# Recognition of a DeoR family regulator by a nanobody

The surface covered by this nanobody lies on a DeoR family transcriptional regulator from Streptomyces. Its helices display a tryptophan and several leucines among charged and polar side chains, bordered by a short loop and the C-terminal tail.

Target sequence: MTREERWRRLLDLLVERDGLEVEAAAEALGVSAATIRRDLDRLAEQQLLVRTRGGAVPHGVSYELPLRYRTS

Starting nanobody: EVQLVESGGGLVRAGGSLRLSCAASLRTSSSYIFAAGWFRQDPGKEREFVAAINLITGTTSYPDSVKGRFTISKDNARNAVYLQMNNLKPEDTAVYYCAVGILEGRDAEDYAYWGQGTQVTVSS

The predicted pose of the binder on its target:
């Protein structure tokens, strides 16, 4: 699984569950907790989520195209 | 799925300028596109990072080789990303690729979707 694919799956989990925990994400994606923590830290650094004590919650900001399809 | 189309490449004399464009077409709301970048590649070499932009914050990043000469920018209304290249040198000759993904980074692995490339040739 590529780094980008792992990030995409993390964001899917985060949005779907309105948050995630490191251990649950590590189990779901089949990677180490350390890997998940590094990914979450990097995503938080870029303001794509907010870190919590054991995981992350969604950042309430979706500003820009071409971020997501705007379908009619 | 994301489709990227680069344009604006060509032949230019050293010291000249070019503006590359990358138009994005997004087909699904499940695609997370929060970063864009430009890379370049000479035949037989690995892709070299040229520029990145965070599409949310507008933060940009450049290697020393192009800093001060190249500028990456975005146009939300057109779903487009640009690379303004000034004071071009023969060393800038390459195929230029645009790429998009979740996080801006300096590695090609950080990006999920890539264009087909546009040739830039700088003559002395």
């Amino acid at each position: 699984m590529t780094r980008e694919e792992r990030w995409r799956r993390l964001l899917d989990l985060l949005v779907e569950r309105d948050g995630l925990e490191v251990e649950a994400a590590a189990e779901a994606l089949g990677v180490s907790a350390a890997t998940i923590r590094r990914d979450l830290d990097r995503l938080a650094e870029q303001q794509l989520l907010v870190r919590t004590r054991g995981g992350a919650v969604p950042h309430g900001v979706s500003y820009e195209l071409p971020l997501r399809y705007r379908t009619s | 799925e994301v489709q990227l189309v680069e344009s604006g490449g060509g032949l230019v004399r050293a010291g000249g300028s070019l503006r590359l464009s990358c138009a994005a077409s997004l087909r699904t709301s499940s695609s997370y596109i929060f970063a864009a970048g430009w890379f370049r590649q000479d035949p037989g070499k690995e892709r070299e990072f040229v520029a990145a932009i965070n599409l949310i914050t507008g933060t940009t990043s450049y290697p020393d080789s192009v800093k001060g000469r190249f500028t990456i920018s975005k146009d939300n209304a057109r779903n487009a990303v640009y690379l303004q290249m000034n004071n071009l040198k023969p060393e800038d000759t390459a195929v230029y690729y645009c790429a998009v993904g979740i996080l801006e980074g300096r590695d090609a692995e950080d990006y999920a979707y890539w264009g087909q490339g546009t040739q830039v040739t700088v003559s002395s």

All structures and outcomes here come from computational prediction, and none has been confirmed by experiment. Residues are numbered sequentially along each chain, without an antibody numbering scheme.

Initially, the binder's CDR1 loop spans the target's first helix and tail, CDR2 meets Gln46 and the tail, and CDR3 covers the region around Arg3 and Trp7. Each mutant is compared with the parent sequence, the best design so far, and its replacements are kept only if it ranks better.

## Y32G, F34W and I102V

Binder Tyr32 lies against target Arg8, Leu11 and Asp12, hydrogen bonding to the last. Phe34 touches target Leu48, and Ile102 meets Trp7, Arg8 and Leu11. The mutant ranks worse. It has no reliable pose, perhaps because two side chains covering the first helix shrink.

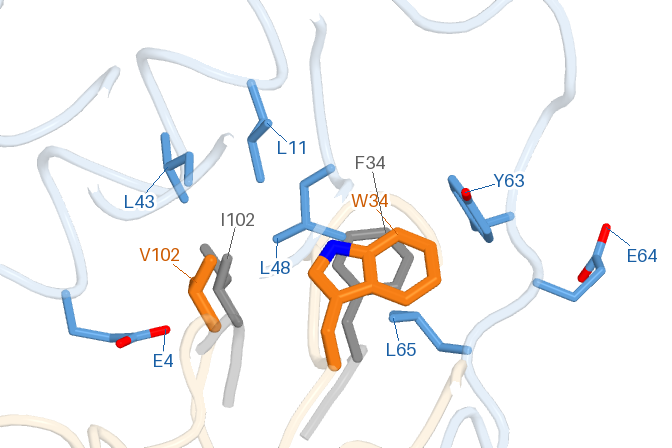
I102V and F34W near target Leu11 and Leu48, with old side chains gray, new ones orange and target residues blue. Here and below, any dashes link polar atoms that lie close in one sampled model; the description keeps to bonds found in a majority of the models.

## Y32W, F34D and A112T

Tyr32 and Phe34 cover the target's first helix and Leu48, while Ala112 in CDR3 touches target Glu4. Computed binding goes down. The placement is uncertain, though a carboxylate beside leucine is a plausible cost.

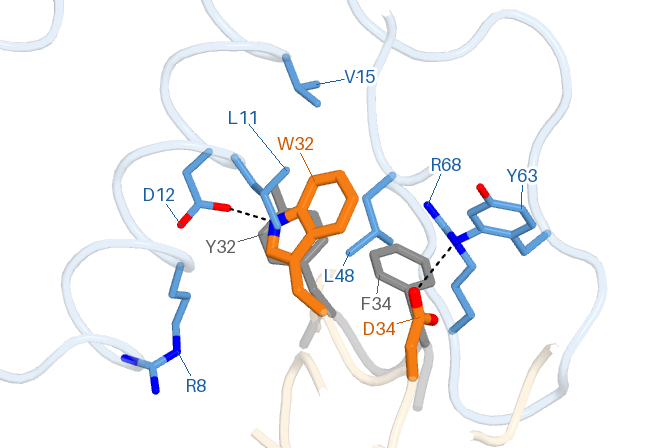
Y32W and F34D near target Leu11, Asp12 and Leu48.

## F34V

Only Phe34, the partner of target Leu48, changes. This mutant is expected to be a weaker binder. No dependable pose emerges, suggesting that valine, although hydrophobic, lacks the reach of the ring.

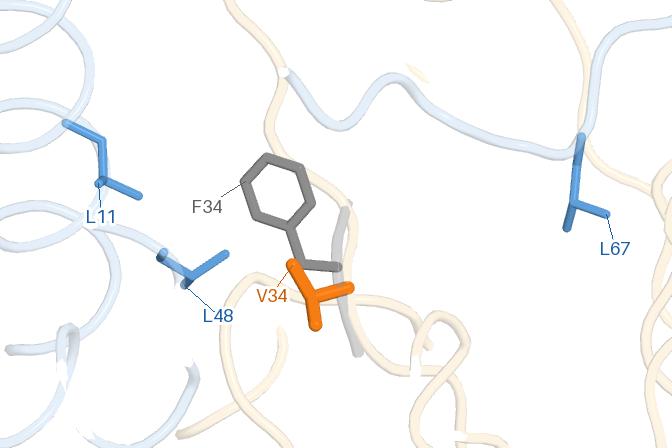
F34V with target Leu11, Leu48 and Leu67.

## A112G

The replacement removes the methyl group of Ala112, a residue resting on target Glu4. Computed binding goes up sharply, and A112G enters the parent sequence. Gly112 only grazes Glu4, but binder Glu109 gains a backbone-to-backbone hydrogen bond with it and contacts target Thr2, while Ile33 leaves target Leu67. Losing the methyl probably lets CDR3 settle against the start of the helix.

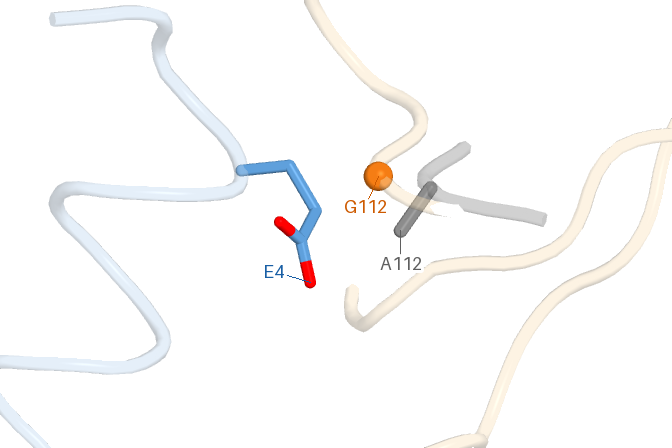
A112G beside target Glu4.

## I33W, I102Y and L103I

Binder Ile33 now lacks a steady partner. Ile102 and Leu103 share target Trp7, with Leu103 also reaching Arg42, Leu43 and Gln46. The mutant ranks far worse. It cannot be placed reliably; the added rings may be too bulky for this surface.

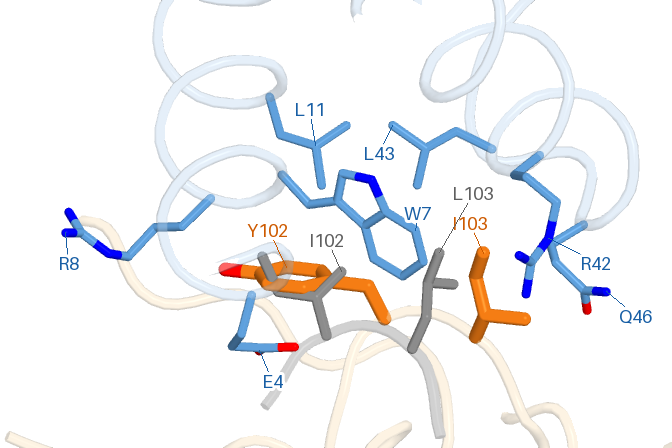
I102Y and L103I around target Trp7, Leu11 and Leu43.

## F34V in the Gly112 background

In this parent, Phe34 touches target Pro66 as well as Leu48. Valine here is expected to give a much weaker binder. The pose is again unresolved, so the gain in CDR3 apparently cannot make up for the missing ring.

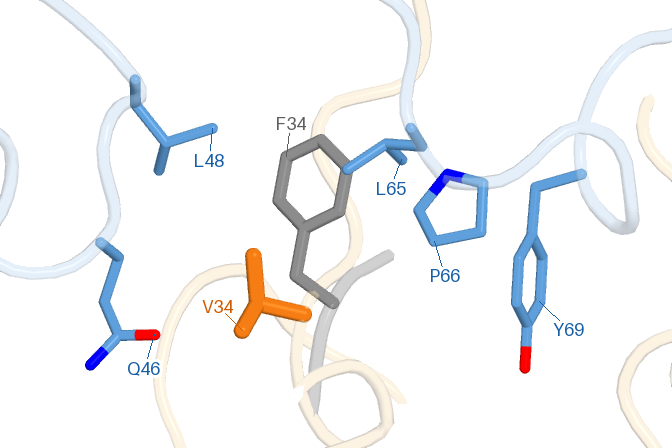
F34V near target Leu48, Leu65 and Pro66.

## L26Y, D107G and D110T

Binder Leu26 rests on Tyr69 in the target's tail. Asp107 and Asp110 form salt bridges with target Arg3, and Asp110 also touches Trp7. Computed binding goes down steeply. No clear pose remains, and removing both carboxylates is a likely contributor.

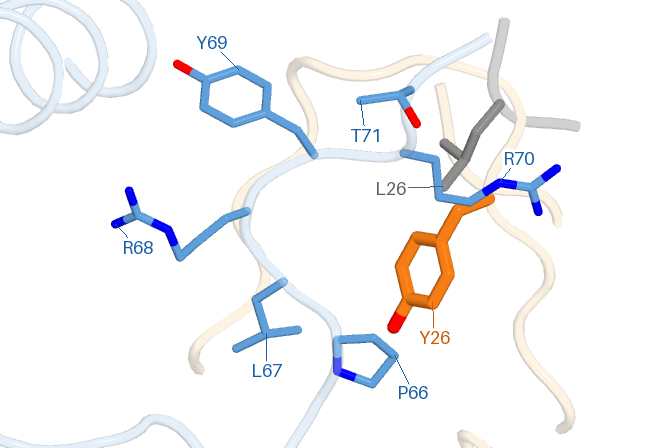
L26Y beside the target tail from Pro66 to Thr71.

## T28D, S31I and Y32V

Within CDR1, Thr28 brushes target Thr71, Ser31 has no lasting contact, and Tyr32 bonds to target Asp12. The result ranks far worse. Its geometry is uncertain, but valine can supply neither the broad face nor the hydroxyl of tyrosine.

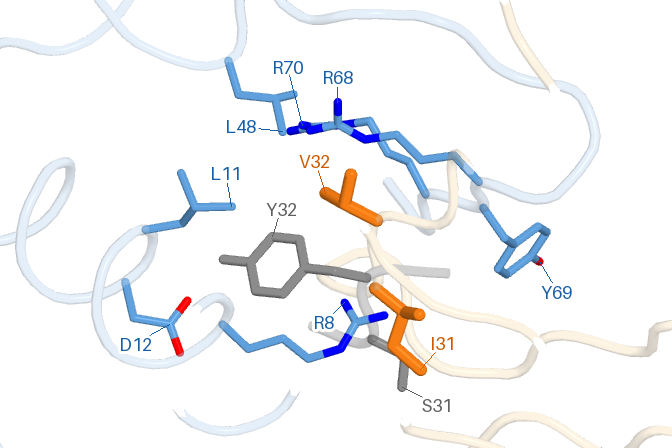
Y32V and S31I near target Arg8, Asp12 and Tyr69.

## L26F, S29Y and L103I

Binder Leu26 contacts target Tyr69, Ser29 has no steady partner, and Leu103 lies between target Trp7 and Leu43. A weaker binder is expected. Phe26 and Tyr29 meet target Leu67 and Arg68, respectively, and Ile103 keeps leucine's partners, but binder Asn54 loses its hydrogen bond to Gln46. The new tail packing may come at the expense of CDR2.

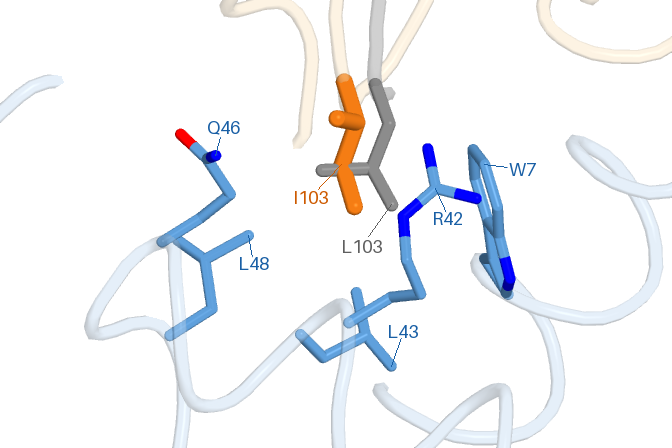
L103I among target Trp7, Arg42, Leu43 and Gln46.

## Y32R, I56L and Y111F

Tyr32 sits on the target's first helix, whereas Ile56 only skims target Leu48 and Pro66, and Tyr111 skims Glu4. This combination ranks far worse. No trustworthy pose is found. Arginine could in principle pair with target Asp12, but might be repelled by nearby Arg8.

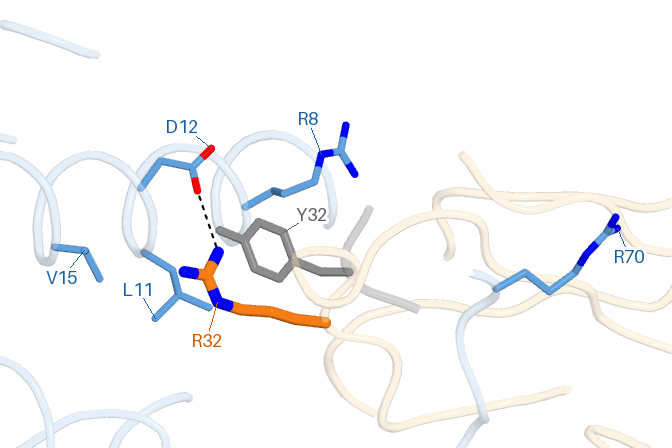
Y32R near target Arg8, Leu11 and Asp12.

## S31L, I33T and I102V

Neither Ser31 nor Ile33 holds the target steadily, while Ile102 covers target Trp7, Arg8 and Leu11. Computed binding goes down. Thr33 and the Leu31 backbone hydrogen bond to target Arg8, but Val102 trades Leu11 for Glu4, and binder Asp110 leaves Trp7. The new contacts seem not to repay the lost packing.

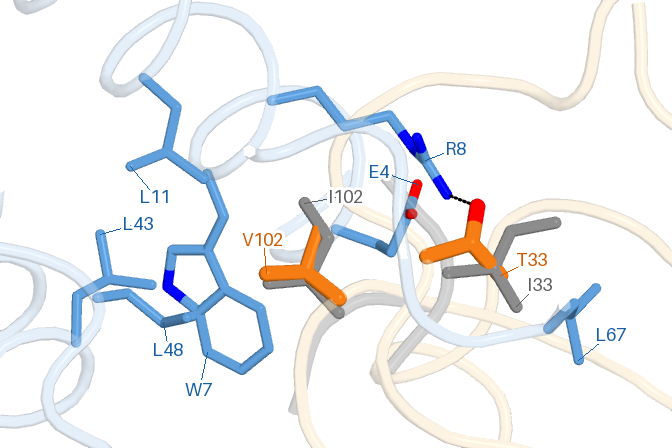
I102V and I33T near target Glu4, Trp7, Arg8 and Leu11.

## S30N, Y32T and E104Q

Binder Ser30 has no regular partner and Glu104 grazes target Arg42 and Gln46; Tyr32 is well seated beside target Asp12. The mutant is expected to be a far weaker binder. It adopts no convincing pose, with loss of the tyrosine the likeliest cause.

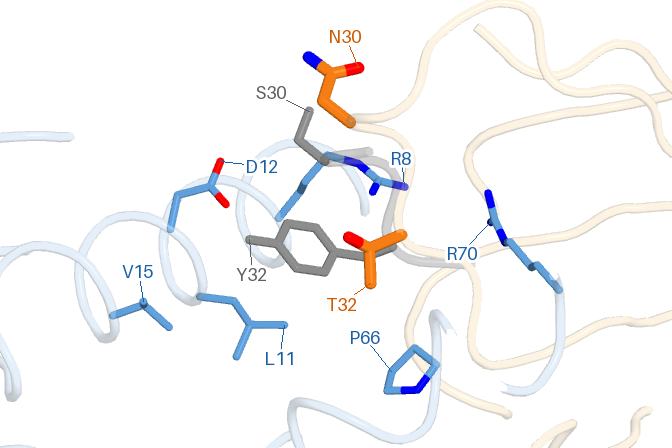
Y32T and S30N near target Arg8, Asp12 and Arg70.

## N54S, T57R and E104P

In CDR2, Asn54 hydrogen bonds to target Gln46 and Thr57 makes no steady contact. Glu104 in CDR3 lies at the fringe of target Arg42 and Gln46. The mutant ranks better, and all three replacements are carried forward.

Ser54 preserves the hydrogen bond. Arg57 bonds to the backbone of target Glu45 and lies along Gln46 and Gln47, Pro104 also meets Gln46, and binder Leu55 gains contact with Leu67. Arginine suits the exposed carbonyls at a helix end, and proline may stiffen CDR3, though their contributions cannot be separated.

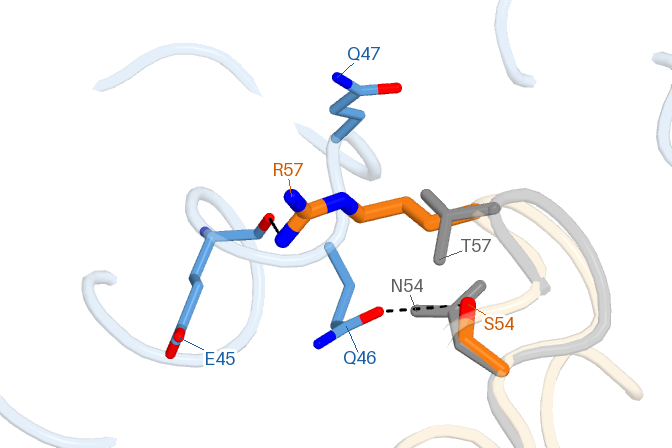
T57R and N54S near target Glu45, Gln46 and Gln47, with the old binder superimposed on the new pose.

## S31D, I56V and G105S

Binder Ser31 is unengaged, Ile56 lightly touches target Gln46 through Leu48, and Gly105 brushes target Arg42. Computed binding goes up, making this the parent sequence.

Asp31 forms a salt bridge with target Arg8 and a backbone-to-backbone hydrogen bond with Tyr69. Val56 meets target Leu65, while Ser105 has no steady partner. Binder Tyr32 gains a hydrogen bond to Arg70, although Glu109 loses its salt bridge to Arg3. The benefit may come from holding the target's helix and tail together.

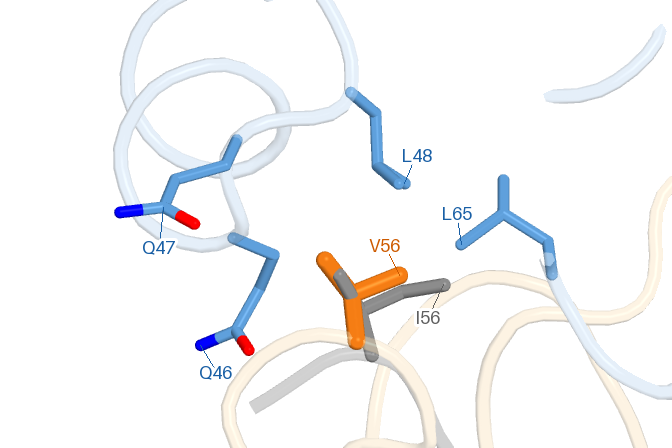
I56V near target Gln46, Gln47, Leu48 and Leu65.

## R57H, D110W and G112R

Arg57 bonds to the target's Glu45 backbone, Asp110 engages target Arg3 and Trp7, and Gly112 just reaches Glu4. This mutant ranks far worse. His57 bonds to the Gln46 backbone instead, and Trp110 offers packing without a salt bridge. Arg112 pairs with Glu4 but approaches the like charge of target Arg8. Binder Tyr32, Ser54 and Ile102 all lose contacts, suggesting that the added bulk unsettles the wider interface.

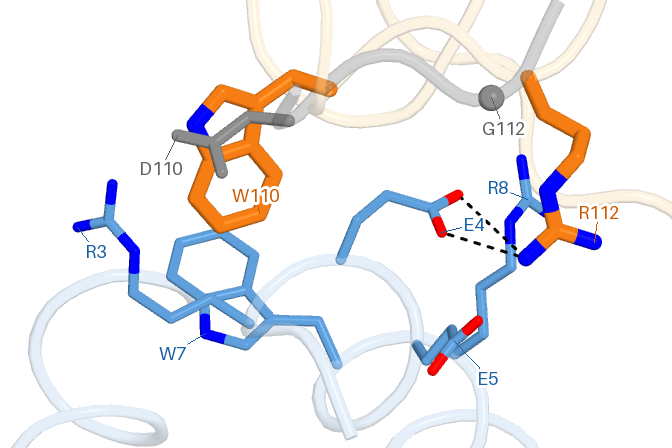
D110W and G112R near target Arg3, Glu4, Trp7 and Arg8.

## D31N, Y32V and F34G

Binder Asp31 and Tyr32 link the target's first helix to its tail, and Phe34 contacts target Leu48, Leu65 and Arg68. A much weaker binder is expected. Asn31 and Gly34 hold nothing steadily, and Val32 retains only Leu11. Stripping CDR1 of a charge and both rings probably accounts for the decline.

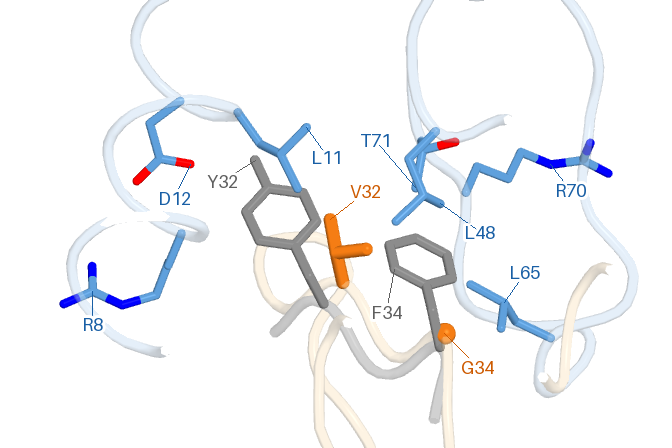
Y32V and F34G near target Leu11, Asp12, Leu48 and Leu65.

## L55M, D107S and D110N

Binder Leu55 lies on target Pro66 and Leu67, while both aspartates pair with target Arg3. Computed binding goes far down. The complex is poorly defined, consistent with neutral polar groups being inadequate substitutes for the charges facing Arg3.

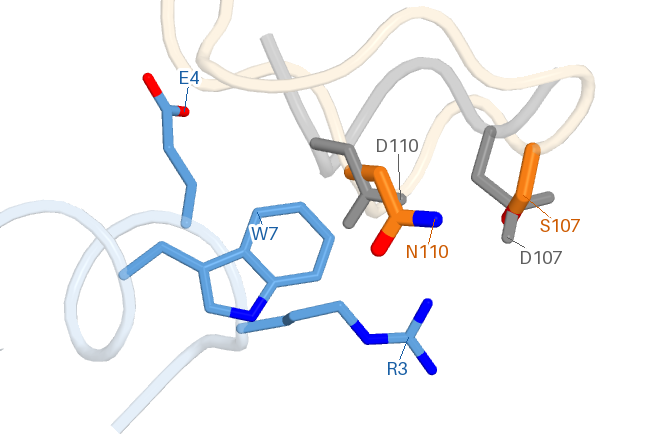
D110N and D107S near target Arg3, Glu4 and Trp7.

## Y32W, F34Y and L55P

Tyr32 bonds to target Asp12 and Arg70, Phe34 lies between target Leu48 and the tail, and Leu55 covers Pro66 and Leu67. The mutant ranks worse. Trp32 keeps the Asp12 bond and reaches target Val15, and Tyr34 bonds to the Arg68 backbone. Pro55, however, moves to target Gln46 and Leu48, and binder Ser54 and Arg57 lose their hydrogen bonds. The cost may therefore lie in a distorted CDR2.

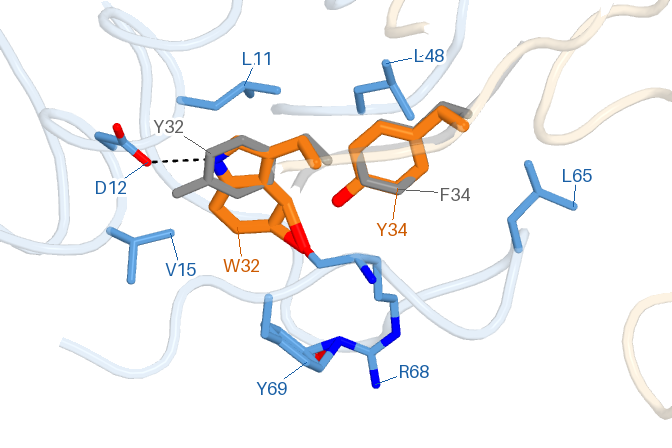
Y32W and F34Y near target Asp12, Val15, Leu48 and Arg68.

## S29F, P104N and G112E

Binder Ser29 skims the target's tail, Pro104 rests on Gln46, and Gly112 grazes Glu4. The expectation is a far weaker binder. Phe29 makes a backbone hydrogen bond to target Arg70, but Asn104 scarcely reaches Gln46, and binder Tyr32, Leu55 and Val56 lose tail contacts. Glu112 pairs with target Arg8 while pressing against negatively charged Glu4, so either charge at position 112 appears to meet repulsion.

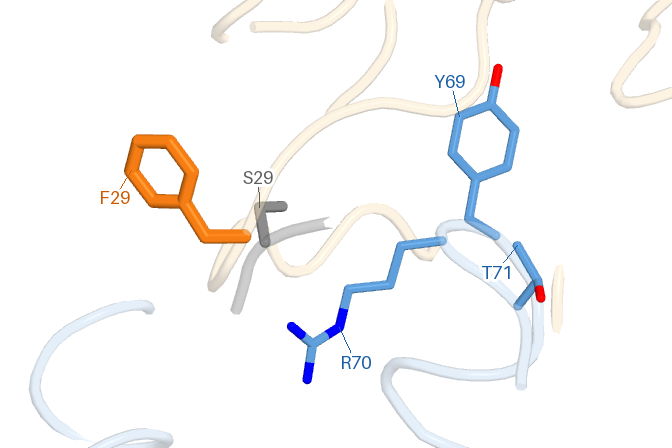
S29F beside target Tyr69, Arg70 and Thr71.

## The resulting design

The best design combines S31D, N54S, I56V, T57R, E104P, G105S and A112G. It ranks far better than the starting nanobody, and its interface is predicted with confidence.

Its sequence is: EVQLVESGGGLVRAGGSLRLSCAASLRTSSDYIFAAGWFRQDPGKEREFVAAISLVRGTTSYPDSVKGRFTISKDNARNAVYLQMNNLKPEDTAVYYCAVGILPSRDAEDYGYWGQGTQVTVSS

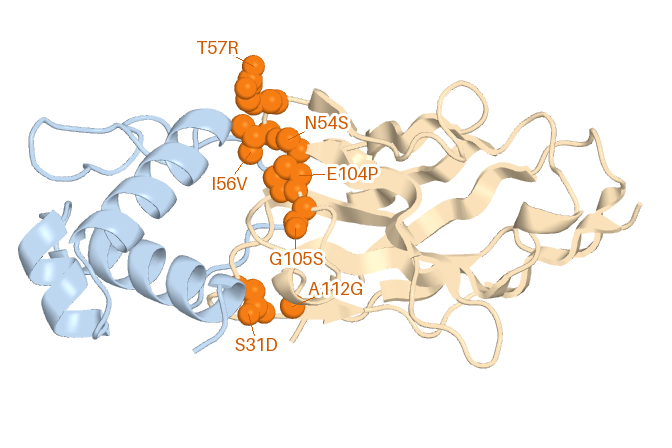
The whole complex, with the target pale blue, the binder pale orange and side chains that differ from the start as orange spheres.

## What this surface asks of a binder

In CDR1, the predictions favor aromatic residues at positions 32 and 34: tyrosine to cover target Leu11 and bond to Asp12, and phenylalanine to reach Leu48 and the tail. Of these, only Phe34 is tested alone. Aspartate at position 31 complements target Arg8.

In CDR3, they favor the aliphatic pair Ile102 and Leu103 around target Trp7, carboxylates at 107 and 110 facing target Arg3, and glycine at 112, the one improvement traceable to a single replacement. Around target Gln46, the binder's Ser54, Arg57 and Pro104 are favored as a group, with hydrophobic Leu55 and Val56 holding the tail.

The changes to avoid, judged mostly from combined replacements, are removing the CDR1 rings, neutralizing the CDR3 aspartates, and placing bulk or charge at position 112. In these models, a new local contact is of little value when the established packing and hydrogen bonds loosen around it.